# Fitting a minibinder to Mas1A

The surface we'll be looking at runs from a helical stretch of the target across neighboring strands and out to a loop, mixing hydrophobic side chains with charged ones. It belongs to the Mce-associated protein Mas1A of an unclassified Dietzia, and our sequence may be just one domain of it. The binding effects, however plausible, are only predictions, as are the structures.

Here is the target: QRQLVEVRSDHREDELRRSAAEDATRLVVQLASYDHADVDANIEAVVAESTPEFADRYREVSEGLRELLANGQGTSTGTVTHAGVQSVDTERAVVLVFLDQEITNVTVPEGRVDASRMVVTLVRGGNRWLLDSAELA

And the starting 84-residue minibinder: KLSAKELKKRIEDLLDKAKDPKSAKEAFKEVIQMFREAAKELLDDDDDDDDDDDDDEFSWDSLFRLWSDTMSKMMKLQDKFGKR

Predicted structure:
Amino acid sequence: QRQLVEVRSDHREDELRRSAAEDATRLVVQLASYDHADVDANIEAVVAESTPEFADRYREVSEGLRELLANGQGTSTGTVTHAGVQSVDTERAVVLVFLDQEITNVTVPEGRVDASRMVVTLVRGGNRWLLDSAELA
Amino acid sequence: KLSAKELKKRIEDLLDKAKDPKSAKEAFKEVIQMFREAAKELLDDDDDDDDDDDDDEFSWDSLFRLWSDTMSKMMKLQDKFGKR
Repeated sequence: QRQLVEVRSDHREDELRRSAAEDATRLVVQLASYDHADVDANIEAVVAESTPEFADRYREVSEGLRELLANGQGTSTGTVTHAGVQSVDTERAVVLVFLDQEITNVTVPEGRVDASRMVVTLVRGGNRWLLDSAELA
Repeated sequence: KLSAKELKKRIEDLLDKAKDPKSAKEAFKEVIQMFREAAKELLDDDDDDDDDDDDDEFSWDSLFRLWSDTMSKMMKLQDKFGKR
């Protein structure tokens, strides 16, 4: 009886861990992929899977991104090369994500690749993960 | 005419003024306005600078790099003040 309860708890944690890594990866790709022609759709996609607090912050600070992309013809395509769940429980997950971005703009029309690391915090909302913070490391 | 290095310093000084949610909002507005002005300056410059390789000169790419760093800092400050 006790071992059965522990097995069910381990299964739930594995499931939460797997979904957190999958959702963090998708959300980081959305955060890191934008196009000067479609920046509003990119912002809305991020906001749709974020907590209200992150969405409000993201909208406020991304206001400057829209004008920069339009004037500098900026694009970015993100690819997650690795993701590791640092911690997870029924309410919260922290995921470390390794990100490559292929970037173009009027100064670098051929493109360049930036490698970076992000620490992503997800919060459980109903039956899905919501983006609550994303920090470059 | 601002350089990327000087712009970075001014942004850091503005963000240091953020001590609470209200001052943070004001600082963020000023930072975003500085990026608008820097972008306008790049649009008005018809010539690529022939420069001289001065580190202080900025380009669209350097402005985008600075924006990425700045956006990360602003989001971190908002998170700090929103966790009350």

In each trial, a script made mutations in the best binder so far, the incumbent.

## L43V + D61E

The interaction made by L43V + D61E was predicted to lose strength against the incumbent. The binder's Leu43 had rested on target Asn71, while its Asp61 hydrogen-bonded to Asn105 and Thr107 and formed a salt bridge with Arg112. A longer acid may have fitted that network poorly, but the variant had no reliable pose to inspect. We kept the starting design.

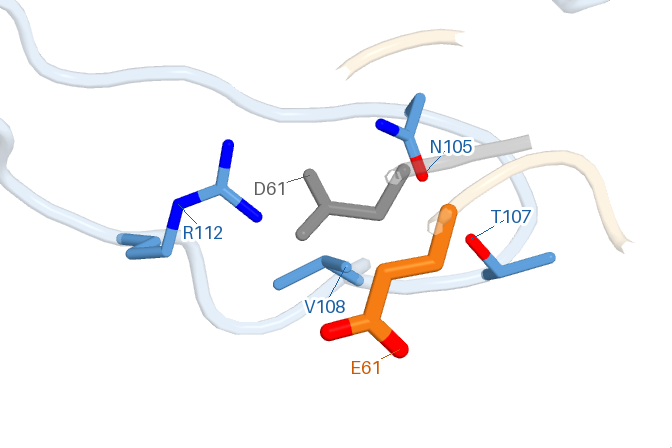
D61E near target Asn105, Thr107, Val108 and Arg112, with the old side chain gray, the new one orange and target residues blue. Throughout, dashed lines are the polar contacts of just the one model drawn; some don't hold up in repeat predictions, and the text doesn't count them.

## F35P + R65N

For F35P + R65N, predicted affinity was lower, and the incumbent stayed. Binder Phe35 had touched target Leu68, and binder Arg65 had sat beside the like-charged Arg112. No trustworthy pose emerged, though proline could well have disrupted the binder's second helix.

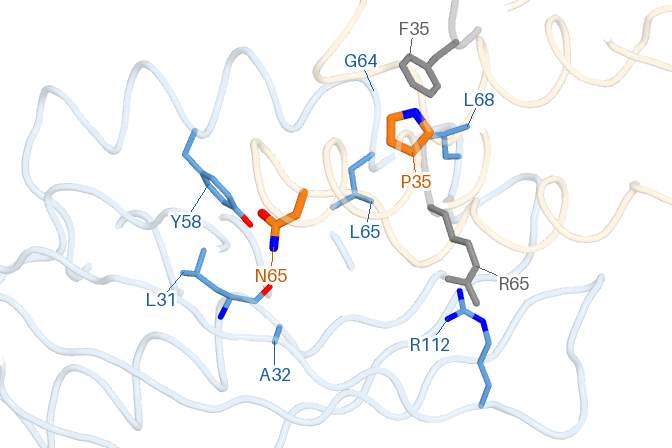
F35P + R65N laid onto the earlier design's pose, near target Leu68 and Arg112.

## F64Q + S72L

Relative to the incumbent, F64Q + S72L made the modelled interaction stronger, and both were carried forward. In the binder's third helix, Phe64 had lain against target Leu68, Leu69, Gly72, Gly74 and Asn105. Glutamine kept Leu69 and hydrogen-bonded to Tyr34, Asn105 and the Thr75 backbone. Meanwhile, binder Ser72 had only grazed target Leu136, whereas leucine nestled against it and Met118. Either better-matched side chain could explain the gain.

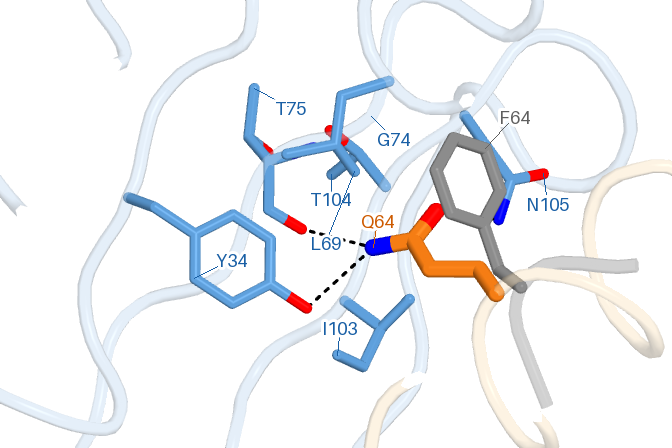
F64Q among target Tyr34, Leu69, Thr75 and Asn105.

## Q64N + M75L

The Q64N + M75L substitutions sharply reduced predicted affinity and were discarded. With no dependable pose, we can only infer why. Asparagine may have been too short for the hydrogen bonds of binder Gln64, or branched leucine may have fitted badly where flexible Met75 lay against target Phe54, Arg57, Tyr58 and Val61.

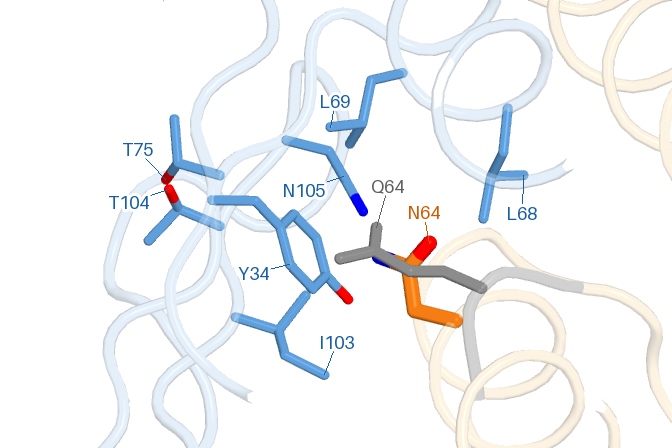
Q64N near target Tyr34, Thr75 and Asn105.

## L43T + L72M

Predicted binding by L43T + L72M resembled that of the incumbent, which we retained. Binder Thr43 scarcely reached target Asn71, while Met72 kept the leucine's contacts with Met118 and Leu136 and added Ala134. Both sites may be tolerant, or a small loss and gain may have cancelled.

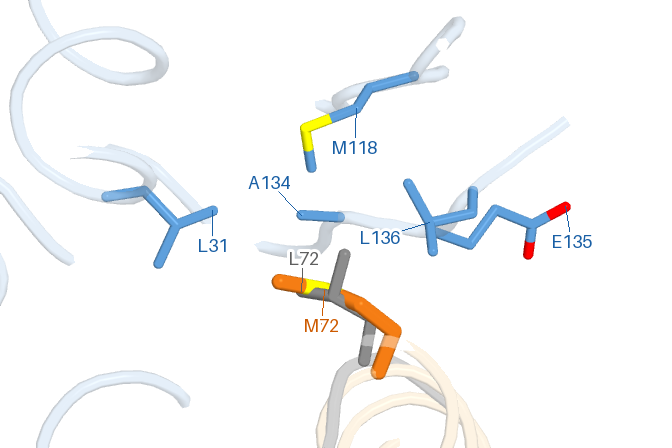
L72M beside target Met118, Ala134 and Leu136.

## S59R + M75Y

After S59R + M75Y, computed affinity was far lower, so neither was kept. Ser59, in a binder loop, had touched target Thr107. Both replacements were bulkier, and tyrosine may have overcrowded the methionine's site by target Phe54 and Tyr58, but no convincing pose was available to check.

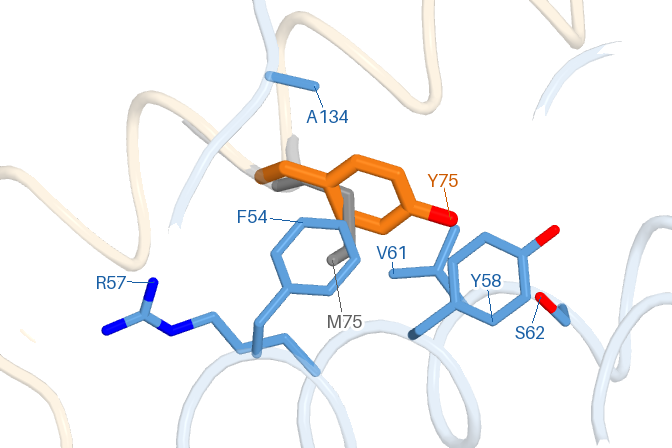
M75Y near target Phe54, Arg57, Tyr58 and Val61.

## I32Q + D79K

The interaction made by I32Q + D79K gained predicted strength, giving us a new incumbent. Binder Asp79 had paired with target Arg57 but also sat near the acidic Asp132. Lysine turned that likely repulsion into a salt bridge and touched Ser133. Binder Gln32 brushed target Glu60 and Val61, where isoleucine had made no steady contact.

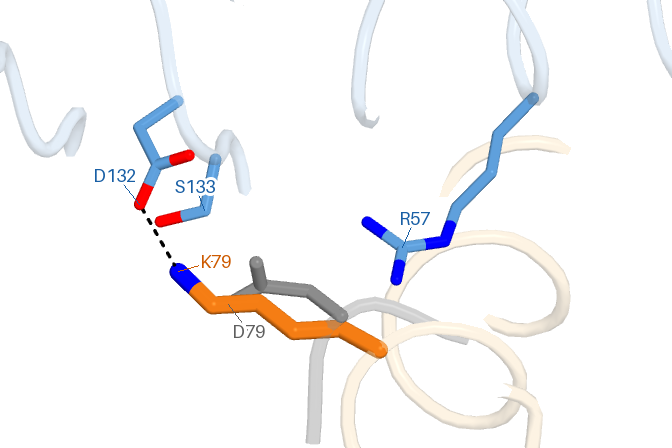
D79K among target Arg57, Asp132 and Ser133.

## D52P + F81Y

For D52P + F81Y, predicted affinity was higher, and both mutations stayed. Neither binder position, one in a loop and one in the third helix, touched the target steadily before or after. The contacts don't explain this result.

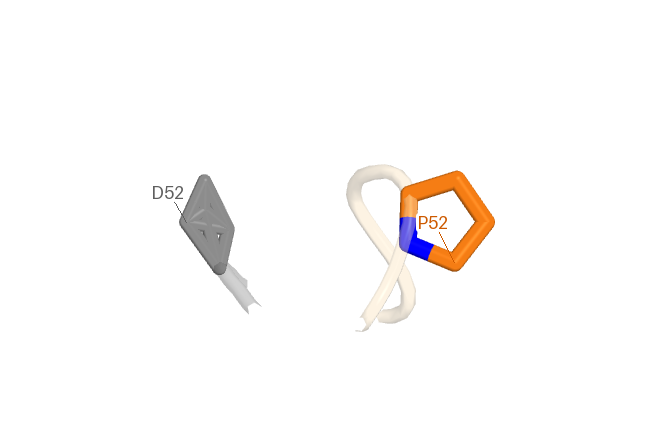
D52P, with the old binder laid onto the new pose and no target residue close enough to draw.

## A39I + Q78L

Relative to the incumbent, A39I + Q78L strengthened the modelled interaction, and we carried both forward. Binder Ile39 reached target Glu67 and Leu68, which alanine had not. Binder Leu78 gave up the glutamine's hydrogen bond to target Glu60 but still leaned on Arg57, and binder Phe28 now met Glu60 and Val61. Added nonpolar contact plausibly outweighed the lost bond.

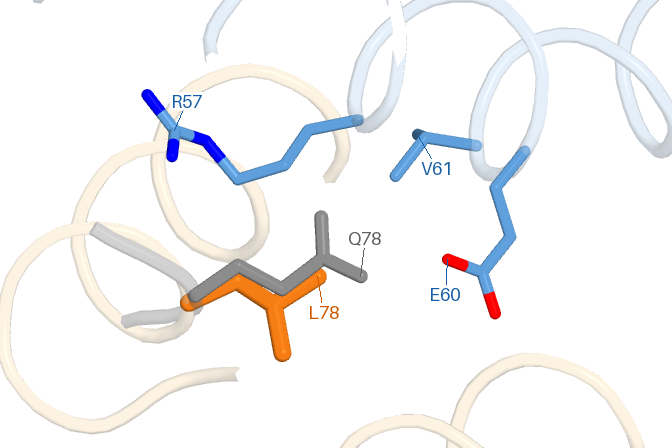
Q78L near target Arg57, Glu60 and Val61.

## Q32I + K79D

The Q32I + K79D substitutions reduced predicted affinity and were dropped. Binder Ile32 only skimmed target Val61, and Asp79 lost the lysine's bridge to Asp132 while hardly reaching Arg57. Reverting both together supported the earlier pair without telling us which member mattered.

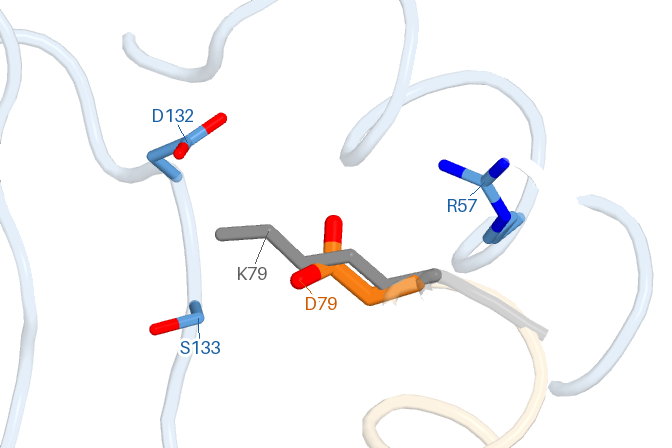
K79D near target Arg57, Asp132 and Ser133.

## F28L + S68F

Predicted binding by F28L + S68F surpassed that of the incumbent, and the variant took its place. Binder Leu28 retained the contacts with target Glu60 and Val61. But look at binder position 68: serine had just grazed Tyr34, whereas phenylalanine settled among target Leu31, Ala32, Tyr34, Leu99, Gln101 and Met118. Filling this largely hydrophobic pocket seems the likelier cause, although binder Lys25 also gained a salt bridge to target Glu60.

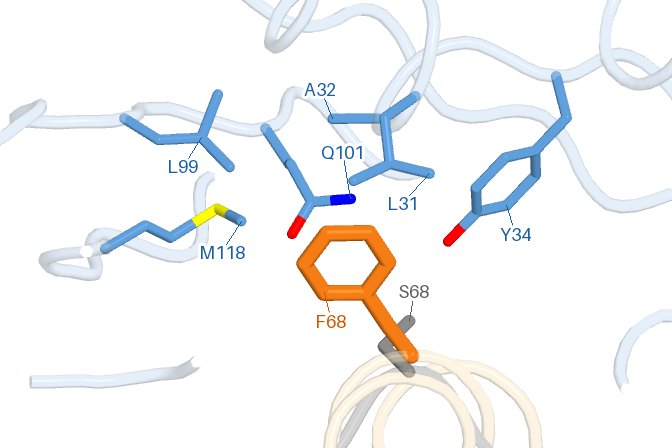
S68F among target Leu31, Ala32, Tyr34, Leu99, Gln101 and Met118.

## Q64R + D69Y

After Q64R + D69Y, computed affinity was lower, and the incumbent held. Binder Arg64 exchanged the glutamine's hydrogen bonds to target Thr75 and Asn105 for bonds to Tyr34 and Gln73. Binder Tyr69 touched target Leu136, as aspartate had. Binder Ser59, Trp60 and Asp61 lost contacts with the target's loop, suggesting that the longer arginine disturbed its neighbors.

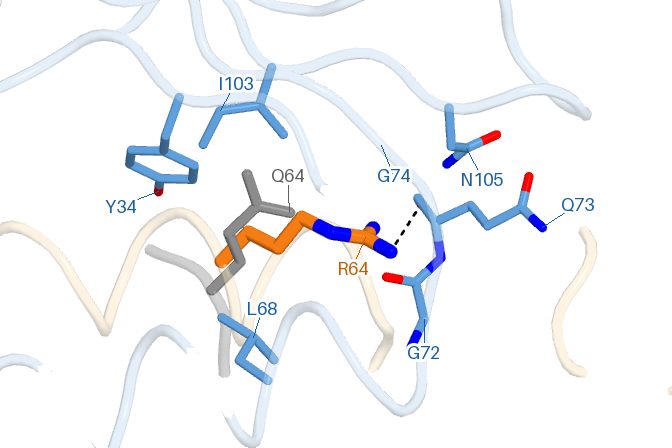
Q64R near target Tyr34, Gln73, Ile103 and Asn105.

## F68Y + M75G

The interaction made by F68Y + M75G lost a great deal of predicted strength, and we kept neither. Binder Tyr68 missed target Leu31 and Leu99, perhaps because its hydroxyl suited the pocket poorly. Binder Gly75 abandoned target Phe54 and Tyr58 and barely met Arg57 and Val61. Glycine also tends to destabilize helices.

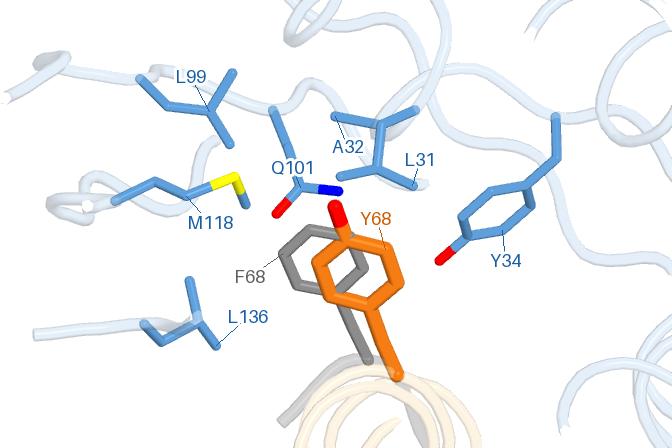
F68Y near target Leu31, Tyr34, Leu99 and Met118.

## F68R + K79D

For F68R + K79D, predicted affinity was lower, leaving the incumbent in place. Binder Arg68 hydrogen-bonded to target Gln101 and paired with Asp114, but gave up the hydrophobic contacts. Binder Asp79 again lacked the bridge to target Asp132. The new polar bonds apparently could not cover the losses.

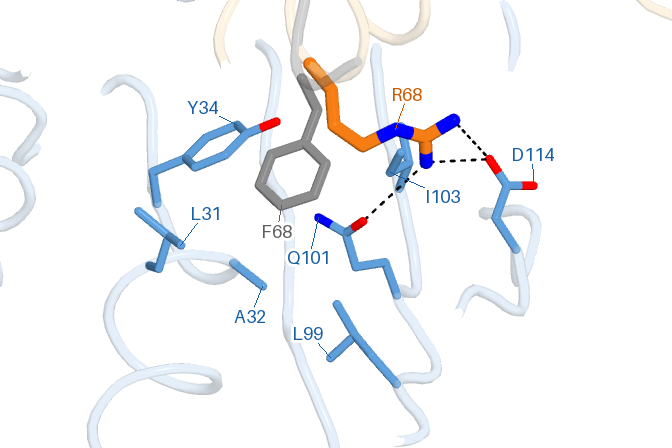
F68R near target Leu31, Leu99, Gln101 and Asp114.

## D61E + L63Y

Relative to the incumbent, D61E + L63Y weakened the modelled interaction and was set aside. Binder Tyr63 touched target Leu68, as leucine had. Binder Glu61 kept the Arg112 salt bridge but lost Thr107 and the hydrogen bond to Asn105. Glutamate here had also fared poorly alongside L43V, suggesting that length mattered as well as charge.

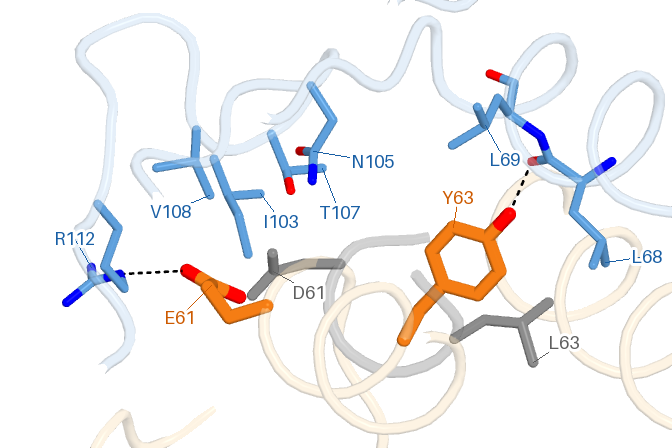
D61E + L63Y near target Leu68, Asn105, Thr107 and Arg112.

## W60F + K79E

The W60F + K79E substitutions were about neutral for predicted affinity, so the incumbent remained. Binder Phe60 lost target Leu68 but kept Asn71, Gly72 and Val106. Binder Glu79 rested on target Arg57 without bridging to Asp132. That bridge was therefore apparently dispensable, unless the other mutation compensated.

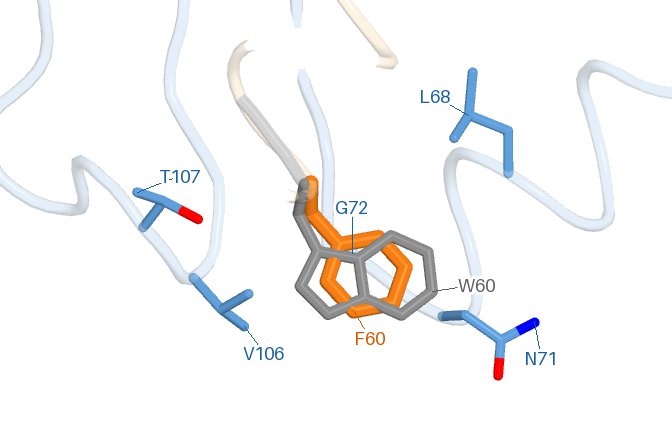
W60F near target Leu68, Asn71, Gly72 and Val106.

## What this target wants

The best design came from the F28L + S68F trial and also carried I32Q, A39I, D52P, F64Q, S72L, Q78L, D79K and F81Y. It was predicted to bind far better than the start, with a confidently modelled interface.

Here is its sequence: KLSAKELKKRIEDLLDKAKDPKSAKEALKEVQQMFREAIKELLDDDDDDDDPDDDDEFSWDSLQRLWFDTMLKMMKLLKKYGKR

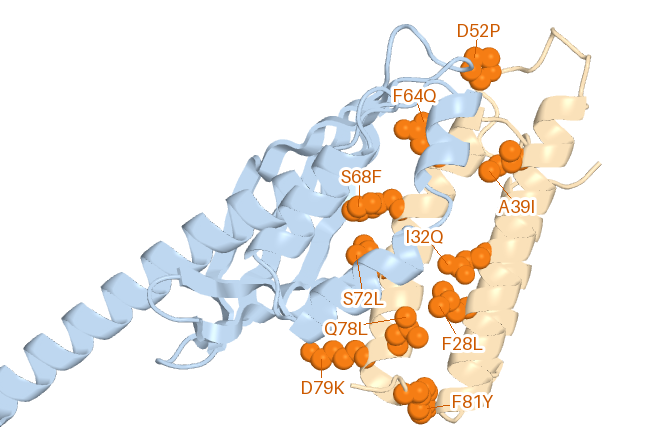
The final complex, with the target pale blue, the binder pale orange and side chains changed from the start as orange spheres.

Remembering that mutations always came in pairs, what did the predictions favor? They favored a hydrophobic face on the binder's third helix: Phe68 in the pocket by target Leu31 and Leu99, Met75 against target Phe54 and Tyr58, and leucine or methionine at 72 against target Met118 and Leu136. The binder's Trp67 and Met71, never varied, completed that face, with an aromatic at 60 and Ile39 from the second helix alongside.

For polar contacts, they favored binder Gln64 bonding to target Thr75 and Asn105, and a short Asp61 by target Asn105 and Arg112. Binder Lys79 facing target Asp132 was a softer preference, since a glutamate variant did about as well.

They argued against glutamate at binder position 61, asparagine or arginine at 64, tyrosine or arginine at 68, a return to aspartate at 79, and possibly proline within the second helix. Above all, every variant that replaced the binder's Met75 was predicted to bind far worse.